The surface covered by this nanobody runs across the strands of a thioredoxin family protein from Brevibacillus and onto an adjoining helix and loops. It mixes nonpolar side chains with charged ones and exposed backbone. All structures and changes in binding described here come from prediction, not measurement.

Target: MPDEQEKNTLMVFTNDMCGTCKHVITELDHVKRHYTDLRIIVVSSPIYYEEGLQVPDGVHLIRSDELMNTYLIHSVPTAMLIDREGIILATQSVSSYENIMDMIGLSAEKVS

Starting nanobody: EVQLVESGGGLVQAGGSLRLSCVASGIGANLDFMAWYRQPPGNERDWVATILFGLKIYADSVKGRFTVSRDNAKNTLYLQMNSLEPEDTATYYCWDLDNDIWGQGTLVTVSS

Backbone model:
């Protein structure tokens, strides 16, 4: 059984050639500060490999196409909110911190 | 509070093998969402492998050579490293994504 806190996961799907993705990534520390119980993972496709991609402290970086293939992600940046059991709560294209916060907020309101 | 302690690092010759351990302790410790990172001397931390949602995901540079496993009864995460090369020289860290806690690291040195 999942624990009583039911920590959700925010996945942000990106690639190294996407300027909007880089902007969104820089704002994820705001998201983490607001939602301290949220796991935040950046999934970066290495198709256009670029060394030195950085993510904020506390954000996990996976450089692999495996999760994009698993979740059938066809465009970036895309944010996905997933519960502890792996059930997708929301998915949408994002370009800003506000888009991410709106997605999470609407999902939390529906659950409550 | 959750604590992580890595061990098993050391000096090994190229082509050799090592198994790293990451023991998780404390209330709320679990191995459901864990990662291995490494920091080569003088460089940034690099992602190595992740367990999440029952999946095991590896960086391309270690795929086929490194294997993540866990023993939930001992609350221990393992990293089996085979066919080691000098480029694998680094301090290896485990990271608990649920609790945002890092271990203190274990040094692996691969000599040519």
């Amino acid at each position: 059984m999942p624990d009583e806190q039911e920590k959700n996961t925010l996945m942000v799907f990106t690639n190294d050639m996407c300027g909007t993705c880089k902007h969104v990534i820089t704002e994820l520390d705001h998201v983490k500060r607001h939602y301290t119980d949220l796991r935040i993972i950046v999934v970066s496709s290495p198709i256009y490999y670029e060394e030195g991609l950085q993510v904020p402290d506390g954000v996990h970086l996976i450089r692999s196409d495996e999760l994009m293939n698993t979740y059938l992600i066809h465009s970036v940046p895309t944010a996905m909110l997933i519960d502890r059991e792996g059930i997708i709560l929301a998915t949408q294209s994002v370009s800003s911190y506000e888009n991410i916060m709106d997605m999470i907020g609407l999902s939390a309101e529906k659950v409550s | 509070e959750v604590q992580l302690v890595e061990s098993g690092g050391g000096l090994v010759q190229a082509g050799g093998s090592l198994r790293l351990s990451c023991v998780a302790s404390g209330i709320g410790a679990n191995l459901d969402f864990m990662a291995w990172y490494r920091q080569p001397p003088g460089n940034e931390r690099d992602w190595v492998a992740t367990i999440l949602f029952g999946l095991k995901i590896y960086a391309d540079s270690v795929k086929g050579r490194f294997t993540v496993s866990r023993d939930n009864a001992k609350n221990t995460l393992y990293l089996q490293m085979n066919s080691l090369e000098p480029e694998d020289t680094a301090t290896y860290y485990c990271w608990d994504l649920d609790n945002d806690i890092w271990g203190q690291g274990t040094l692996v040195t691969v000599s040519s």

Numbering is sequential along each chain, with no antibody scheme applied. Initially, the binder's F53 in CDR2 rests against the target's T9, M11, I82 and G86. The binder's Y37, W47, T50, W95 and L97 gather around target H60, while its D32 and D98 pair with target arginines. Each trial makes replacements in the incumbent, the best design so far, and is judged against it.

In the first trial, the F53L and L97T variant is predicted to bind far more weakly than the incumbent. No reliable pose emerges. Smaller side chains may cover the target's I82 patch and H60 less well, but their effects cannot be separated.

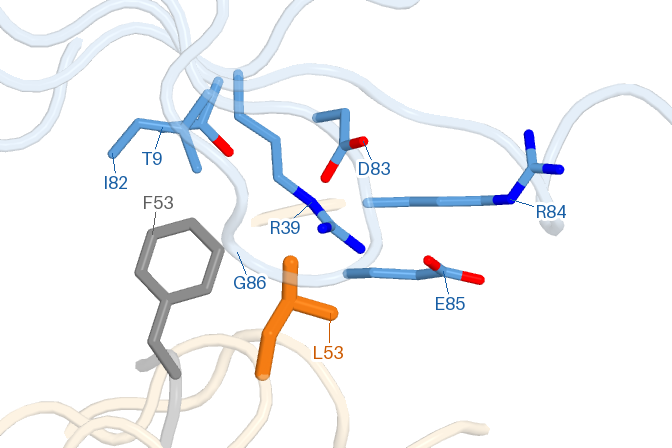
F53L near target T9, I82 and G86, with the old side chain gray, the new one orange and target residues blue. The close-ups each come from a single predicted structure, whose polar contacts are dashed; only those that persist from model to model count as bonds in the text.

For F33Y, F53I and I57V, the computed verdict is a loss. In CDR1, the binder's Y33 keeps target R39 and hydrogen-bonds to the R84 backbone. However, its I53 exchanges the whole I82 patch for E85, and its V57 retains only L67 of target I62, E66 and L67. The new bond apparently cannot offset the reduced packing.

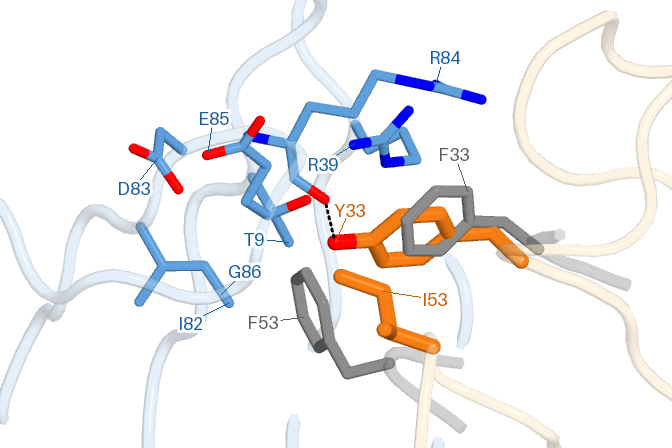
F53I and F33Y beside target R39, I82, R84 and E85.

The sequence containing A35Y, D98T and D100E is modelled as binding much more loosely and has no dependable pose. Threonine cannot reproduce the salt bridges from binder D98 in CDR3 to target R39 and R84, and tyrosine may crowd target H60, which alanine only grazes.

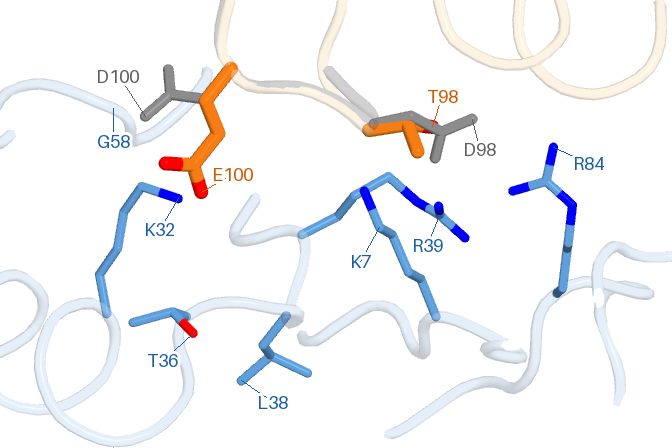
D98T and D100E laid onto the earlier pose, near target K32, R39 and R84.

Relative to the incumbent, the binder carrying D98E and D100S shows a large predicted loss of affinity. It docks differently, and neither new residue holds a steady contact. The salt bridges to target R39, R84 and K32 disappear, although glutamate preserves the charge at position 98.

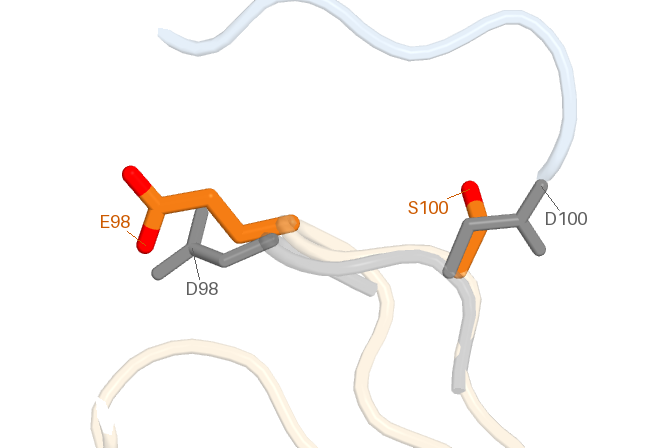
D98E and D100S, with the old binder laid onto the new pose and no target residue close enough to draw.

Together, F53V and L97Y are expected to make the binder much worse. In a different pose, its V53 leaves the I82 patch for target E4 and H60, while its Y97 moves from H60 to E66 and L67. Valine may be too short to hold the original site.

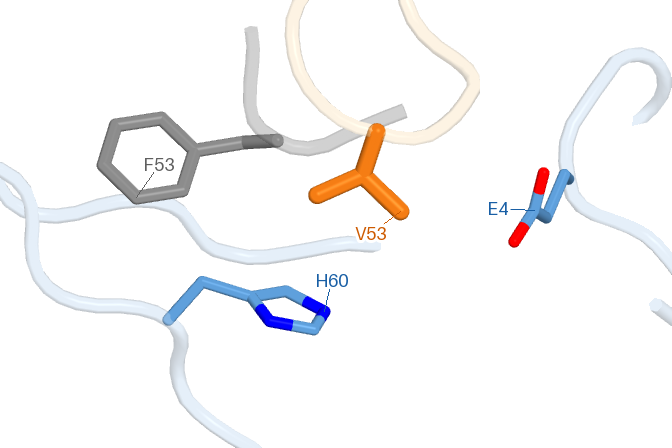
F53V near target E4 and H60, with the old binder laid onto the new pose.

The F53Y and L97H variant is predicted to bind more weakly than the incumbent. The pose again differs: binder Y53 lies against target H60 and bonds through its backbone to R39, while binder H97 merely brushes R63 and S64. Neither keeps its former partners, so this says little about tyrosine at the original site.

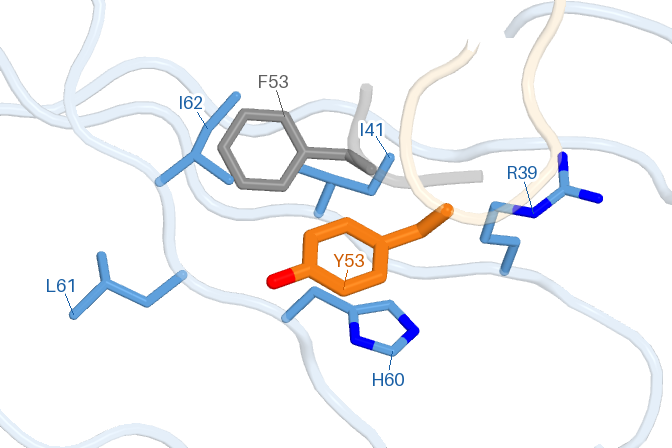
F53Y near target R39 and H60, with the old binder laid onto the new pose.

The pair F33L and F53S also registers a computed loss. Binder L33 keeps target R39 but loses R84, and binder S53 trades the ring's packing for a hydrogen bond to the R84 backbone. New salt bridges, from binder D32 to target R39 and binder D98 to target K7, seem insufficient compensation for two aromatic rings.

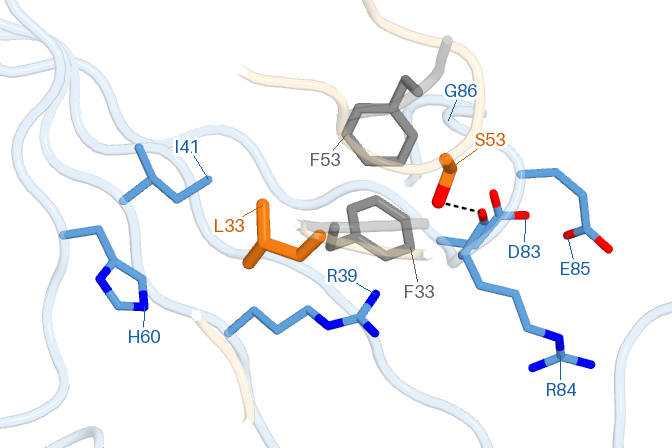
F53S and F33L near target R39, R84 and G86.

With D32W, T50L and F53D, the modelled binder holds the target far more loosely, and its pose is uncertain. The replacements remove a salt bridge to target R84 and a hydrogen-bonding partner for H60, and put charge where a ring meets nonpolar surface. Any of these could be costly.

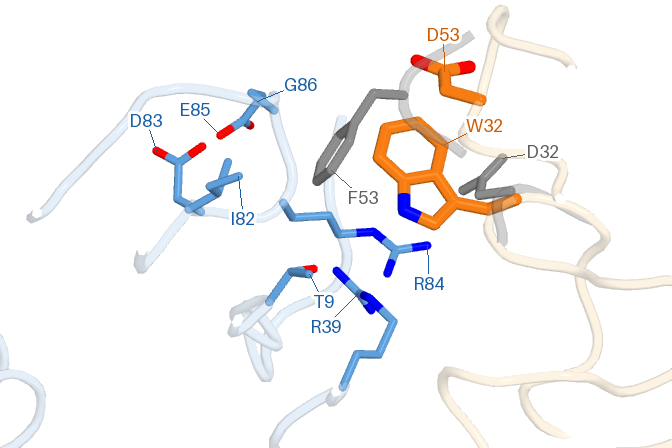
F53D and D32W laid onto the earlier pose, near target T9, I82 and R84.

Compared with the incumbent, the binder carrying D32Y and L97Y loses predicted affinity. Its Y97 adds packing on target R39 and G58 and bonds to the I40 and G58 backbones, while its Y32 gives up the R84 salt bridge to lie against E4 and Q5. The pose shifts, separating binder Y37 from the target's L61 backbone and binder F53 from M11. Local gains may thus be paid for elsewhere.

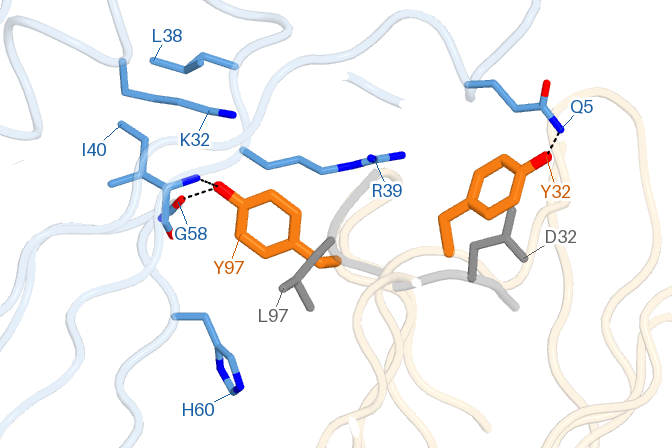
L97Y and D32Y near target Q5, R39, I40 and G58.

Introducing F53E and D100L makes predicted binding much worse and leaves no credible pose. Glutamate is probably a poor match for the target's I82 patch, which also borders acidic D83 and E85, and leucine cannot pair with target K32.

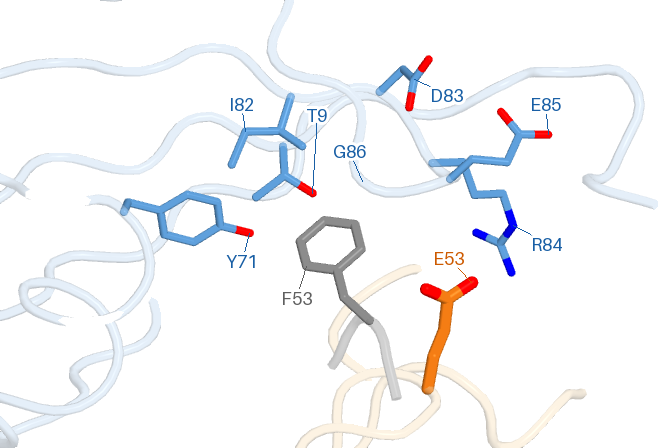
F53E laid onto the earlier pose, near target I82, D83 and E85.

The L52W and L97T variant is expected to bind far more weakly, again without a settled pose. Binder L52 only skims target M11, I41 and I62, but that need not mean there is room for tryptophan. Threonine also offers target H60 less nonpolar surface than leucine does.

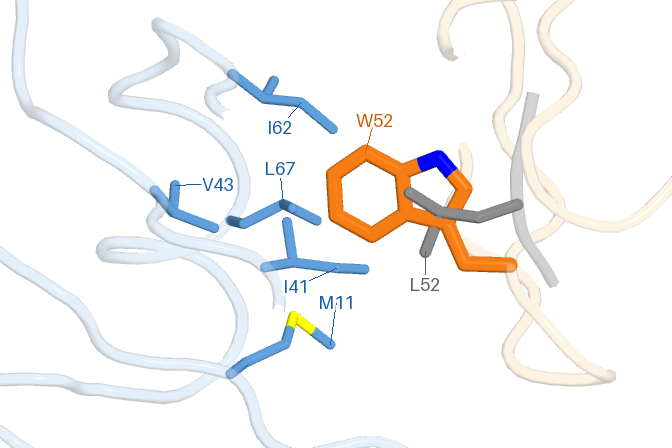
L52W near target M11, I41 and I62.

For L55R, I57V and L97I, the computed verdict is a gain, and this variant becomes the incumbent. Binder R55 rests on target T70, where leucine only grazed L67, and binder V57 exchanges I62 for T70 while keeping E66 and L67. Binder I97 still lies against target H60 and adds a backbone hydrogen bond to it. As the pose shifts, the binder's W47 and D60 reach target E66, while its Y37 loses the L61 backbone bond and its F53 loses M11. Fuller coverage of the helix plausibly helps, though no replacement is tested alone.

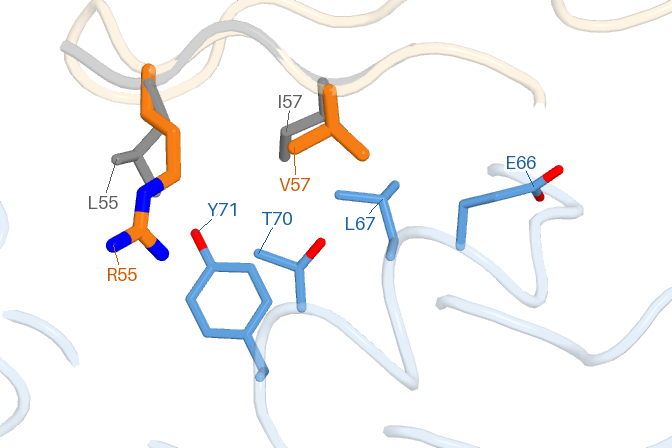
I57V and L55R beside target E66, L67 and T70, with the old binder laid onto the new pose.

The sequence containing F33H and R55L is modelled as binding much more loosely than this incumbent. Binder H33 loses the ring's contact with target R39, and binder L55 hardly reaches T70. The pose slides, and the framework contacts with target E66 vanish. Both replacements give up packing, so either may be responsible.

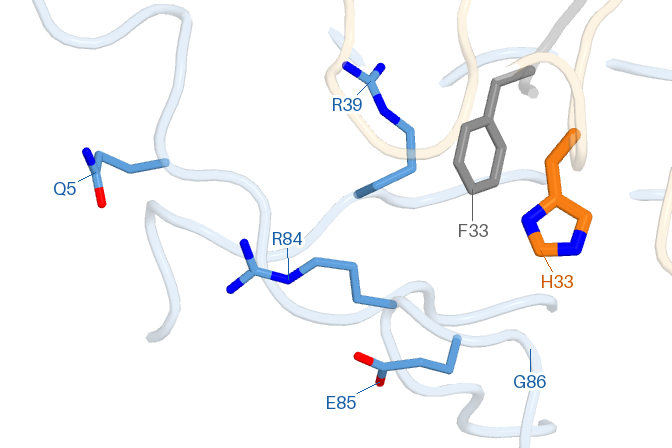
F33H near target R39 and R84.

Against the incumbent, the binder carrying G28K and F53Y gains predicted affinity and takes its place. Its Y53 keeps target T9, I82 and G86, adds R84 and E85, and hydrogen-bonds to the T9 side chain and the K7, T9 and D83 backbones. Tyrosine seems to suit a nonpolar patch edged with polar groups, and unlike in the sixth trial it stays at this site. Binder K28 has no lasting contact, making Y53 the likelier contributor.

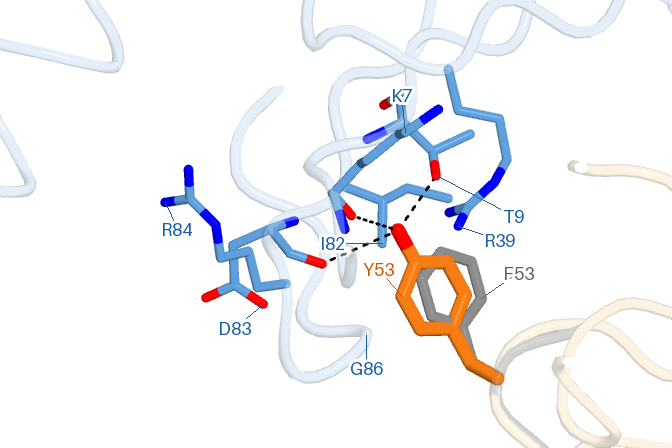
F53Y among target K7, T9, I82 and D83.

Combining R55E, A59Y and D98W is expected to worsen binding greatly, and no trustworthy pose results. Tryptophan cannot form the salt bridge to target R39. Glutamate replaces the arginine lying on target T70, bringing negative charge toward a helix that bears E66, while tyrosine adds bulk beside E66. The individual costs are unresolved.

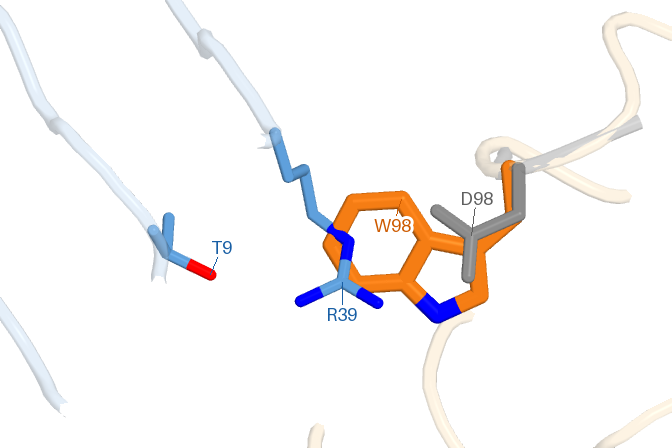
D98W laid onto the earlier pose, near target T9 and R39.

The L52I and N99G variant is predicted to bind more strongly, and it becomes the incumbent. Binder I52 settles against target M11, which leucine only grazed, suggesting that a change of branching improves the fit without added bulk. Binder position 99 makes no steady contact before or after, so contacts cannot explain any contribution from glycine.

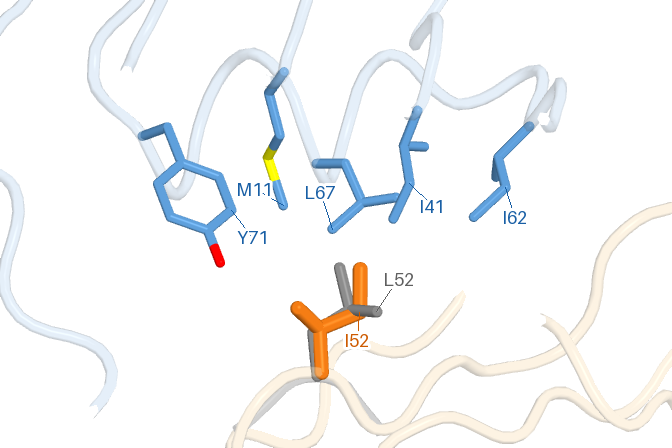
L52I near target M11, I41 and L67.

For F33W and Y53F, the computed verdict is a large loss. Binder W33 keeps target R39 and trades E6 for T9 and I41. Binder F53 stays against I82 but loses T9 and all the tyrosine's hydrogen bonds, while binder R55 and V57 leave target T70. The missing hydroxyl probably matters, although the larger ring at position 33 may also disturb the fit.

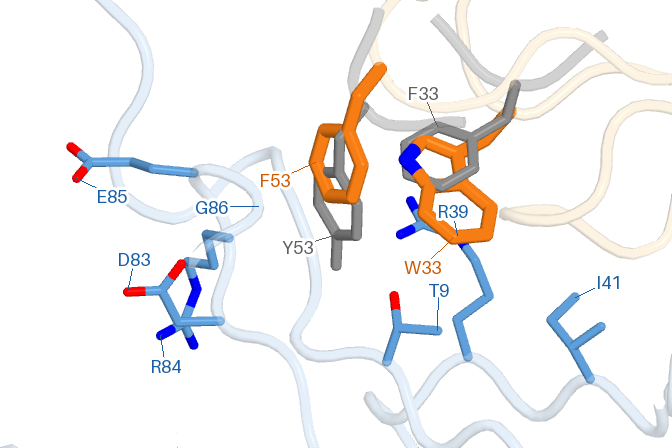
Y53F and F33W near target T9, R39 and D83.

The best design overall is therefore that of the sixteenth trial, carrying G28K, L52I, F53Y, L55R, I57V, L97I and N99G. It is predicted to bind far better than the starting nanobody, with a confidently modelled interface.

Final nanobody: EVQLVESGGGLVQAGGSLRLSCVASGIKANLDFMAWYRQPPGNERDWVATIIYGRKVYADSVKGRFTVSRDNAKNTLYLQMNSLEPEDTATYYCWDIDGDIWGQGTLVTVSS

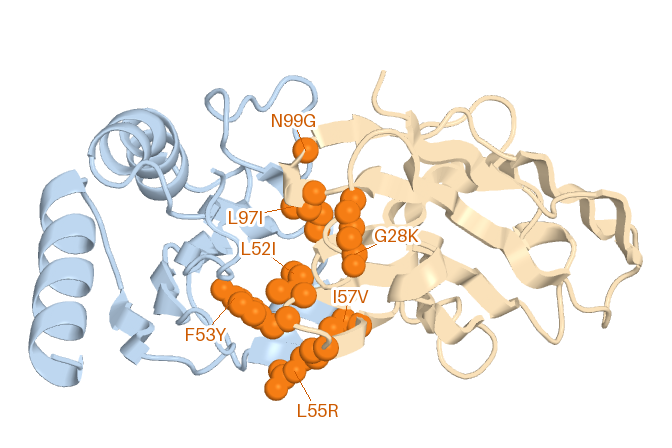
The final complex, with the target pale blue, the binder pale orange and side chains that differ from the start as orange spheres.

For this target, the predictions favor a tyrosine at binder position 53, packing on target T9 and I82 while bonding to the surrounding backbone, with isoleucine at 52 against M11. They favor the long arginine at binder position 55 and the compact valine at 57 along the target's E66–T70 helix, supported by framework W47. Target H60 is best met by the binder's W95 and I97, and target R39 by the binder's F33 ring and D98 charge. Variants with small, aliphatic or acidic residues at 53, with F33 or D98 replaced, or with tryptophan at 52 all fare worse in the predictions, though always alongside other replacements. The predictions likewise discourage extra bulk that wins local contacts while displacing the rest of the binder.